Mutating a nanobody against small nuclear ribonucleoprotein E

The target is small nuclear ribonucleoprotein E from teleost fish: MAYRGQGQKVQKVMVQPINLIFRYLQNRSRIQVWLYEQVNMRIEGCIIGFDEYMNLVLDDAEEVHMKTKNRKPLGRIMLKGDNITLLQSVSN

The starting nanobody, numbered sequentially rather than by an antibody scheme: QVQLQESGGGLVQAGGSLRLSCAASGITLRSNMLAWYRQTPGKQRERIAIITTGGNTNYVDSVKGRFTISRDDAKNTMYLQMNSLIPEDTAVYYCNLLKKLEYTAEDFWGRGTQVTVSS

Predicted complex (target, then binder):
Amino acid sequence: MAYRGQGQKVQKVMVQPINLIFRYLQNRSRIQVWLYEQVNMRIEGCIIGFDEYMNLVLDDAEEVHMKTKNRKPLGRIMLKGDNITLLQSVSN
Amino acid sequence: QVQLQESGGGLVQAGGSLRLSCAASGITLRSNMLAWYRQTPGKQRERIAIITTGGNTNYVDSVKGRFTISRDDAKNTMYLQMNSLIPEDTAVYYCNLLKKLEYTAEDFWGRGTQVTVSS
């Protein structure tokens, strides 16, 4: 198990274009959120708000466990932008 | 007690303009995302304009280029400038504030103001 502290720099966080975030928000697209240093679990939900630090408010959010495919409902949550690596649309 | 109060609605001829205001009390607009919604009878509310804390704006296609959302955090007031109005813009307009909390967020809504655009 390797966390940071191995003497290497942490990979840069991918910054999503603000216009893409607005598109997801306006279209009520369900998105999957990849989390920093977390490969076994992702968050899904619909963006209903965000700020200039890329903190996101997700509605109807779920934890999605990538190996088991189990889902845990979370309701409405706020994700801190520092923990977000990537956003992807889940469906059309 | 948190209150959002819209004003500036009314009857206007097609091609005309209106400016809606949303004044907040019991809560600050600063540091929160703001939006305007509209609703016609029998339909769900539609979010038509958004302004972030950083001042970035976005609009649905049906109002883009005609409507402008703005905020004046010092006056604790948000605005919607509505130009080139068409009858399809007839609706009740609501202001919305999304307040961030530590792990979630809470919506606050105004009571709505009627805009009627006559042909």

Every structure and outcome here is a computed prediction, and none rests on measured binding.

What happens if the nanobody's CDR3 loop takes L to W at position 101 and T to D at position 104?

Prediction: Binding is much weaker. In the starting design, L101 grazes the target's M78, and T104 hydrogen bonds to the backbone of the target's R76. The candidate has no reliable modelled placement, so either the bulky ring or the new charge could be responsible. The starting sequence remains the working design.

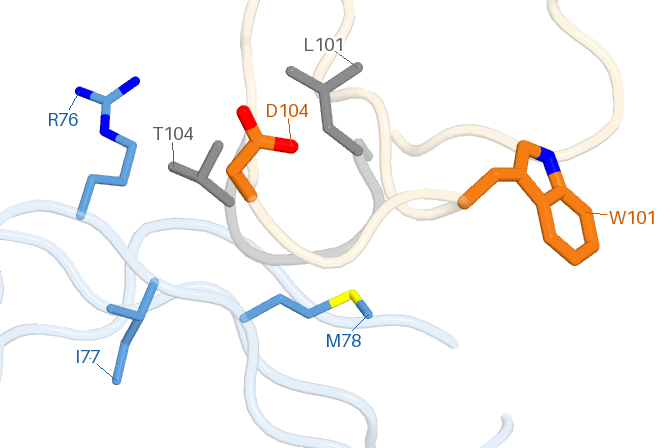
T104D and L101W near the target's R76, I77 and M78, with old side chains gray, new ones orange and target residues blue. In every panel, a dashed line is a polar contact in that particular model; the discussion ignores those that don't recur across predictions.

How does the nanobody fare with N to S at position 56, in CDR2, and T to I at position 104?

Prediction: It binds far worse, with no dependable pose. N56 had rested against the target's I18 and F22, which serine may be too short to reach. Isoleucine keeps threonine's branching but lacks its hydrogen-bonding hydroxyl. Neither mutation is kept.

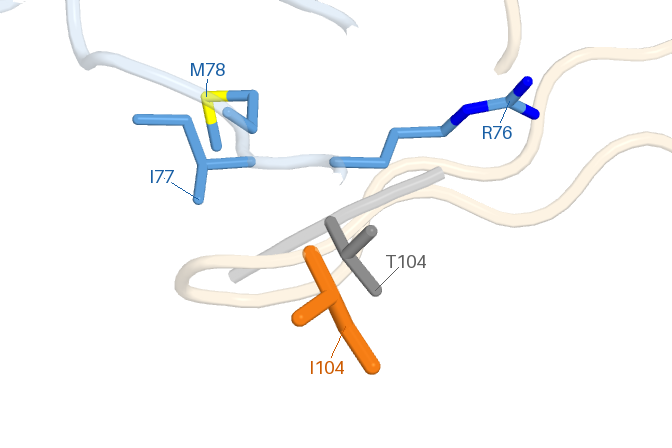
T104I beside the target's R76, I77 and M78.

What follows from G to K at position 54, in CDR2, with L to F at position 101?

Prediction: The pair is very harmful, leaving the binding position uncertain. G54 and L101 had only brushed the target's E52 and M78, respectively. Those faint contacts do not explain the result, though both replacements need more room.

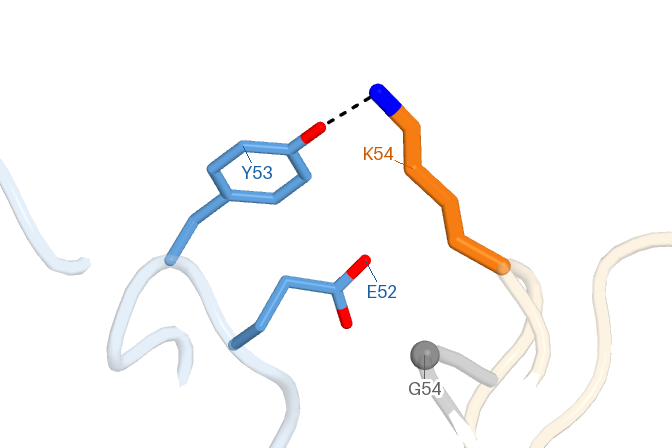
G54K near the target's E52 and Y53.

What about M to Q at position 33, in CDR1, and Y to N at position 103, in CDR3?

Prediction: Binding is stronger. M33 lay against the target's G49, whereas Q33 hydrogen bonds to the backbone of I48 and F50 on either side. An amide can both donate and accept hydrogen bonds, which suits an exposed strand. Position 103 keeps its backbone bond to the target's M78. Q33 is the likelier contributor, but the mutations arrive together, and both enter the working design.

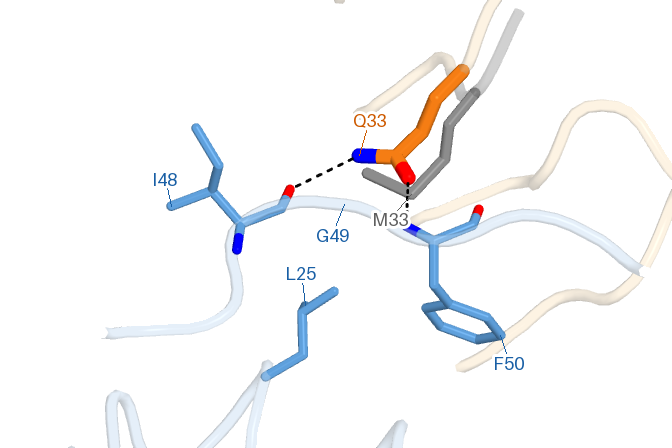
M33Q beside the target's L25, I48, G49 and F50.

How does CDR2 respond to G to N at position 54 and T to M at position 57?

Prediction: The candidate binds worse and is dropped. G54's backbone hydrogen bond to the target's E52 gives way to simple contact from N54, while the nanobody's position 57 only skims the target's F22 either way. Glycine may allow a loop shape that favors the lost bond.

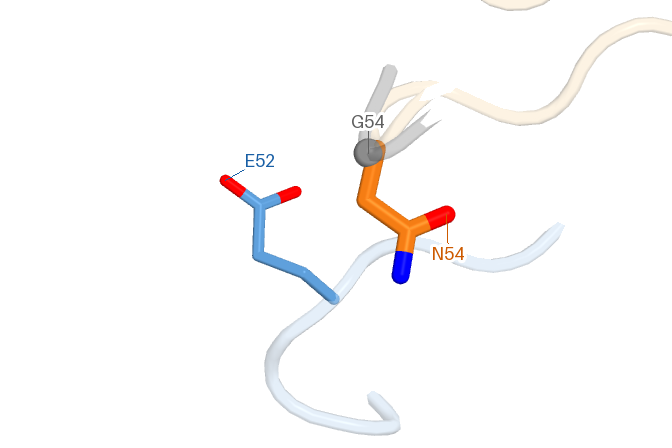
G54N next to the target's E52.

What is the effect of L to D at position 98 and K to H at position 100, both in CDR3?

Prediction: Binding is far weaker, and no trustworthy complex emerges. L98 had covered the target's I48 and V57, a greasy surface ill suited to a charged aspartate. K100 had touched the target's M78 and formed a salt bridge with D51, which the shorter, mostly neutral histidine is less able to make.

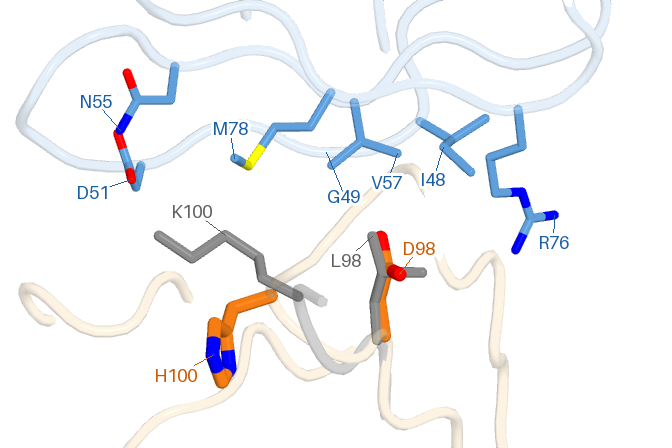
K100H and L98D, laid onto the earlier design's pose, near the target's I48, D51, V57 and M78.

What does K to M at position 100 do by itself?

Prediction: It is helpful. The salt bridge disappears, but M100 nestles against the target's D51, N55, V57 and M78. The nanobody's T53 also trades its hydrogen bond to the target's E52 for contact with D51. This partly hydrophobic site apparently rewards a large nonpolar side chain more than a charge pair. M100 joins the working design.

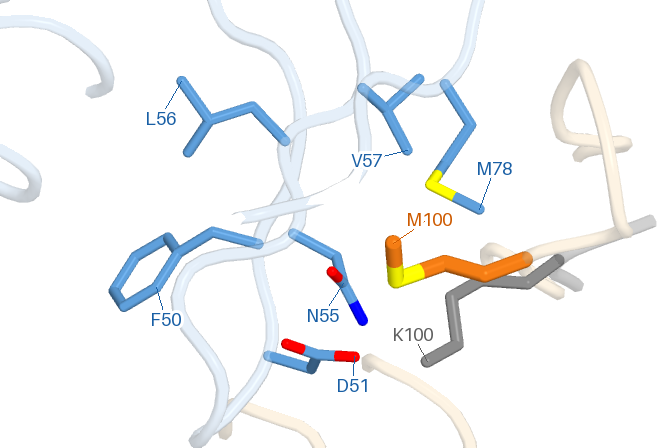
K100M among the target's F50, D51, N55, V57 and M78.

How does N to S at position 103 compare?

Prediction: Binding is essentially unchanged. Serine preserves the backbone-to-backbone hydrogen bond with the target's M78, and the nanobody's M100 adds contact with the target's F50. A bond between main chains can plausibly tolerate either small polar side chain. The working design keeps N103.

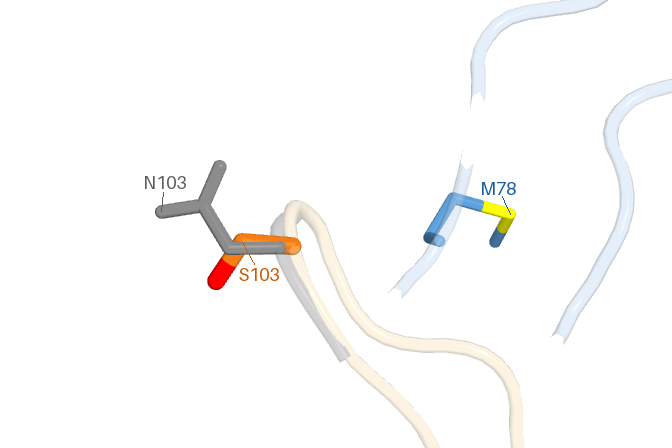
N103S beside the target's M78.

What comes of Y to F at position 59, in CDR2, and D to A at position 107, in CDR3?

Prediction: The nanobody binds much worse, without a credible pose. Y59 had bonded to the target's Q26 through its backbone, which phenylalanine could also do. Alanine cannot replace D107's salt bridge with the target's R76, making it the more likely culprit.

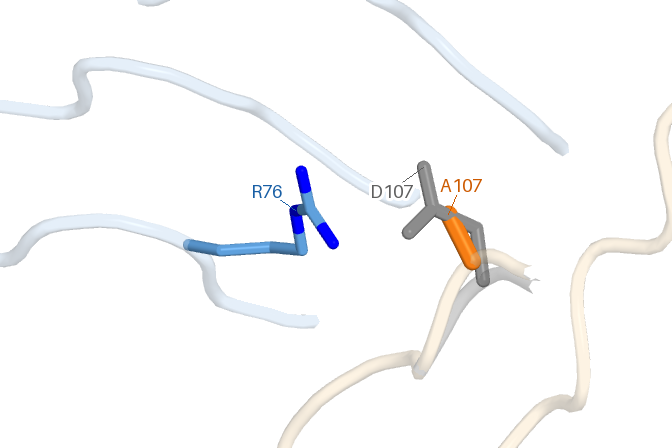
D107A near the target's R76.

What happens with R to S at position 30, in CDR1, and T to S at position 53, in CDR2?

Prediction: Binding is stronger, and both serines pass into the working design. Position 30 has no lasting contact before or after. T53 had leaned on the target's D51, while S53 lightly touches F50, D51 and E52. The nanobody's M100 also reaches the target's F50. Smaller side chains may ease the fit, but these contacts offer no clear explanation.

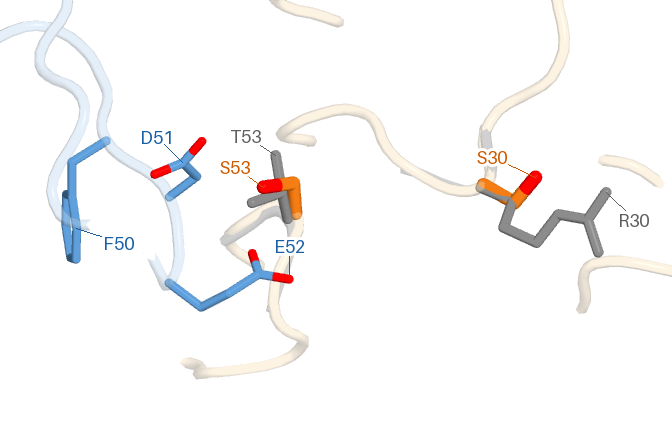
T53S and R30S, with the target's F50, D51 and E52.

What if CDR3 takes N to W at position 103 and T to V at position 104?

Prediction: Together they are very harmful. W103 merely grazes the target's M78 and K80, losing the backbone bond to M78. V104, shaped like threonine but without a hydroxyl, loses the bond to the target's R76 and finds no stable partner. New contact between the nanobody's A105 and R76 apparently cannot compensate.

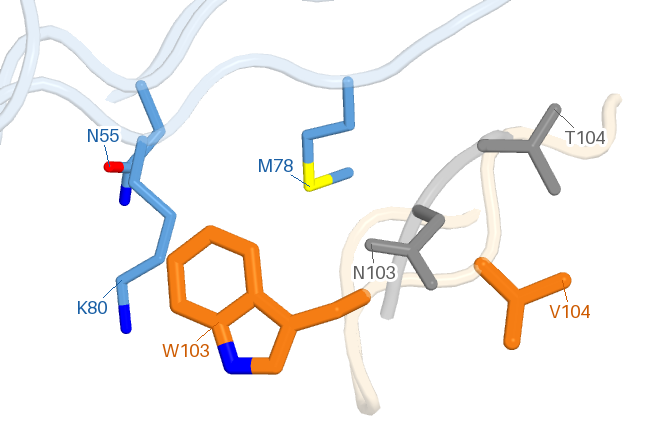
N103W and T104V near the target's N55, M78 and K80, with the old binder laid onto the new pose.

How do M to F at position 100 and T to F at position 104 affect the nanobody?

Prediction: It binds far worse. F100 keeps most of methionine's partners, missing only the target's N55. F104 gives up the bond to the target's R76 and just brushes M78. The nanobody's N103 also loses its bond to M78, and L98 loses the target's I48, suggesting that the loop has shifted.

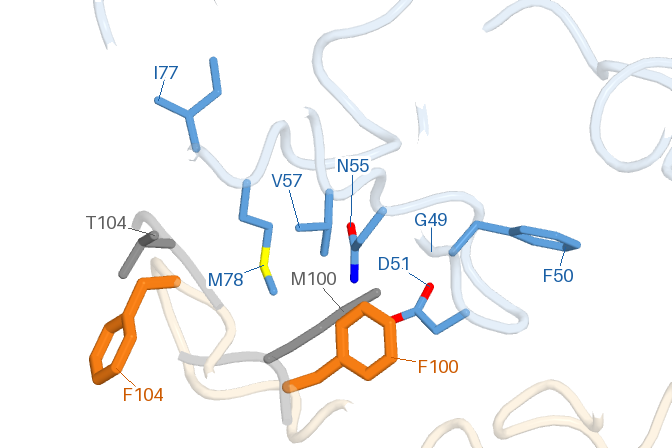
M100F and T104F near the target's F50, D51, V57 and M78.

What is the outcome of L to I at position 98?

Prediction: Binding is weaker, so L98 stays. Leucine reaches both I48 and V57 on the target, but isoleucine reaches only I48. The two are equally large and similarly hydrophobic, so branching closer to the backbone probably spoils the fit.

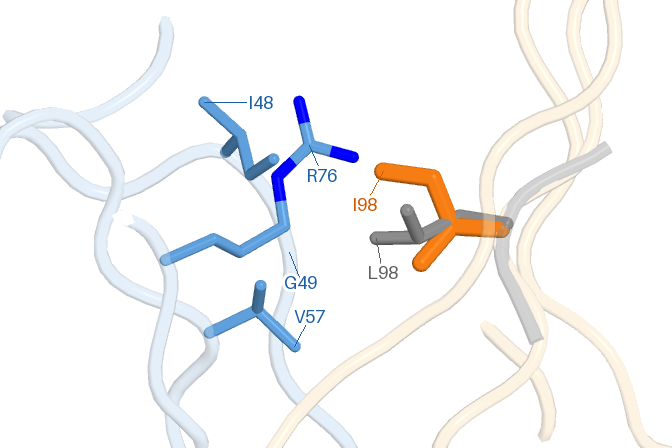
L98I beside the target's I48 and V57.

Where do Y to S at position 59 and D to P at position 107 lead?

Prediction: They lead to much weaker binding. S59 loses the backbone bond to the target's Q26, and uncharged P107 touches the target's R76 without a salt bridge. The nanobody's T52 loses the target's F22, and M100 loses D51 and N55. A new hydrogen bond from the nanobody's S53 to the target's E52 seems too little to offset this.

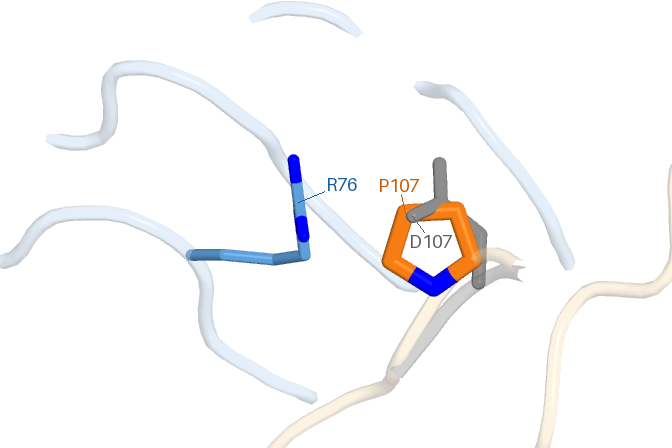
D107P next to the target's R76.

How does the design fare with I to F at position 50 and G to S at position 54, both in CDR2?

Prediction: The pair is strongly harmful. The nanobody's F50 still meets the target's F22 and L25, while S54 loses glycine's slight contact with E52. Elsewhere, the nanobody's N56 and M100 lose the target's I18 and M78, respectively. Framework residue R47 gains a backbone bond with the target's R28, but their positive charges now lie close. The larger ring may be nudging the nanobody out of position.

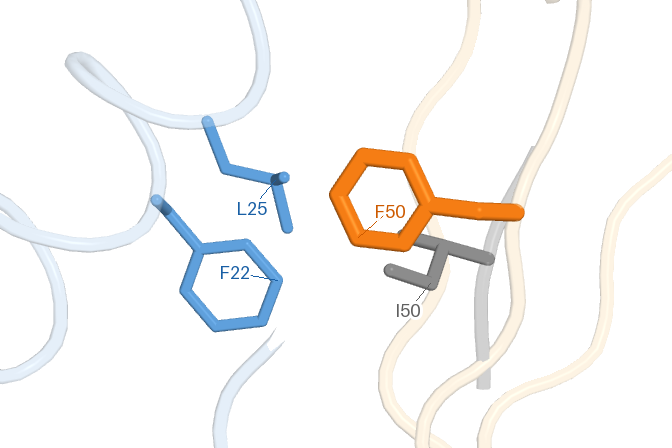
I50F against the target's F22 and L25.

What results from I to T at position 50 and A to Q at position 105, in CDR3?

Prediction: The candidate binds much worse and has no convincing placement. I50 had sat against the target's F22 and L25, and A105 against its V57. Both mutations bring polar groups to hydrophobic surfaces, and glutamine adds bulk, so either could be at fault.

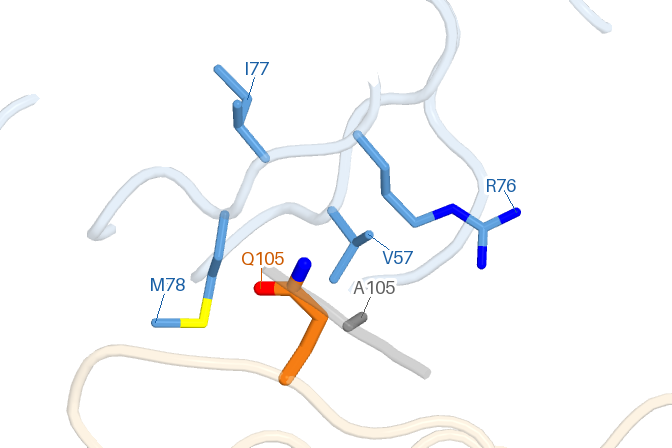
A105Q near the target's V57, R76, I77 and M78.

What about Q to M at position 33 with N to D at position 58, in CDR2?

Prediction: Binding is far weaker. M33 returns to the target's G49, giving up the backbone bonds to I48 and F50. D58 still touches the target's F22 but loses the bond to Q26, perhaps because aspartate lacks asparagine's hydrogen bond donor. The nanobody's M100 also loses the target's M78. Neither mutation can be singled out.

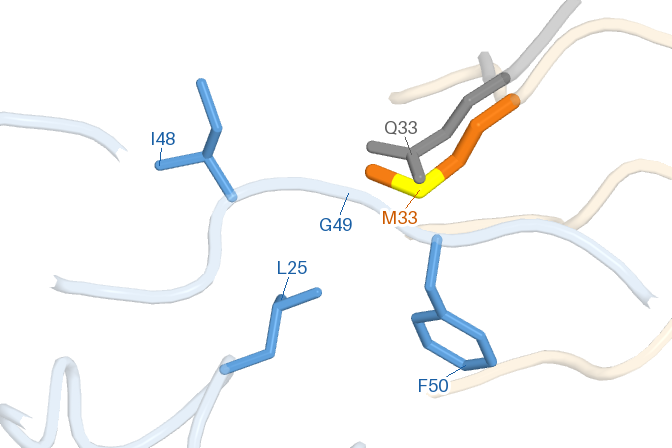
Q33M beside the target's L25, I48, G49 and F50.

What does M to F at position 100 do alone?

Prediction: It is harmless but brings no gain, so M100 stays. F100 contacts the target's F50, D51, N55 and V57, though not M78, and the nanobody's S53 gains a hydrogen bond to the target's E52. The site seems to accept either large nonpolar residue, which points to F104 as the main problem in the earlier pairing.

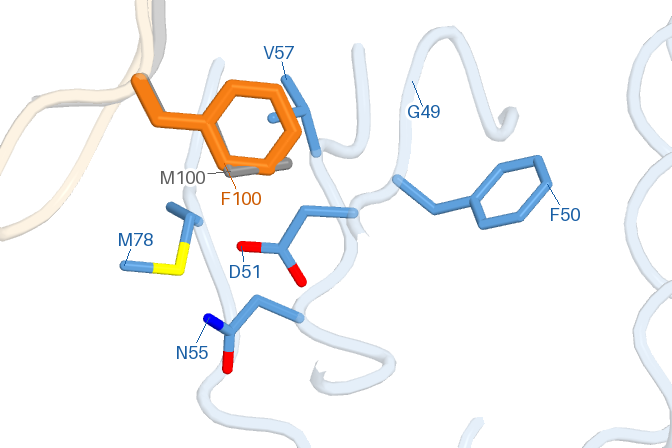
M100F among the target's F50, D51, N55, V57 and M78.

What is the effect of Q to P at position 33 and M to T at position 100?

Prediction: The nanobody binds far worse, with no reliable pose. Proline has no side-chain amide to bond with the target's I48 and F50, and it restricts the backbone. Threonine is probably too short to span methionine's site. Both are discarded.

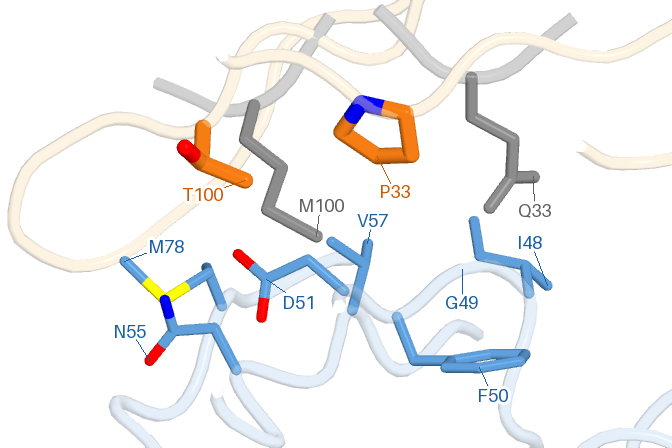
M100T and Q33P near the target's I48, F50, D51, V57 and M78.

The best design overall carries S30, Q33, S53, M100 and N103. It has a confidently modelled interface and is predicted to bind much better than the start.

Its sequence is: QVQLQESGGGLVQAGGSLRLSCAASGITLSSNQLAWYRQTPGKQRERIAIITSGGNTNYVDSVKGRFTISRDDAKNTMYLQMNSLIPEDTAVYYCNLLKMLENTAEDFWGRGTQVTVSS

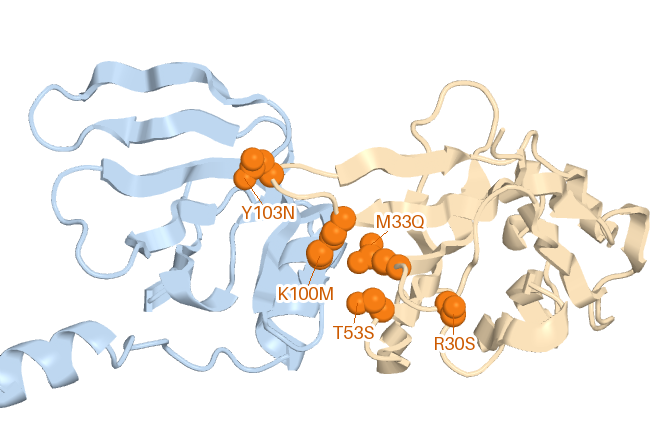
The whole final complex, with the target pale blue, the binder pale orange and side chains that differ from the start as orange spheres.

Against this target, the predictions favor nonpolar cover for two patches. At the target's I48, V57 and M78, that means leucine at nanobody position 98, methionine or phenylalanine at 100, and a small alanine at 105. At the target's helix bearing I18, F22 and L25, it means I50, supported by T52, N56, N58 and framework R47.

Around these patches, the predictions favor well-placed polar partners: Q33 for the target's strand backbone, N58 and the Y59 backbone for its Q26, and the backbone of position 103 for its M78. The target's R76 takes both a backbone hydrogen bond from the nanobody's T104 and a salt bridge from D107.

The clearest things to avoid are isoleucine at 98 and phenylalanine at 104, and keeping lysine at 100 for its salt bridge is predicted to be worse than using methionine. Every candidate replacing I50, G54, L101, T104 or D107 also has weaker predicted binding, although each carries a second mutation that may share the blame.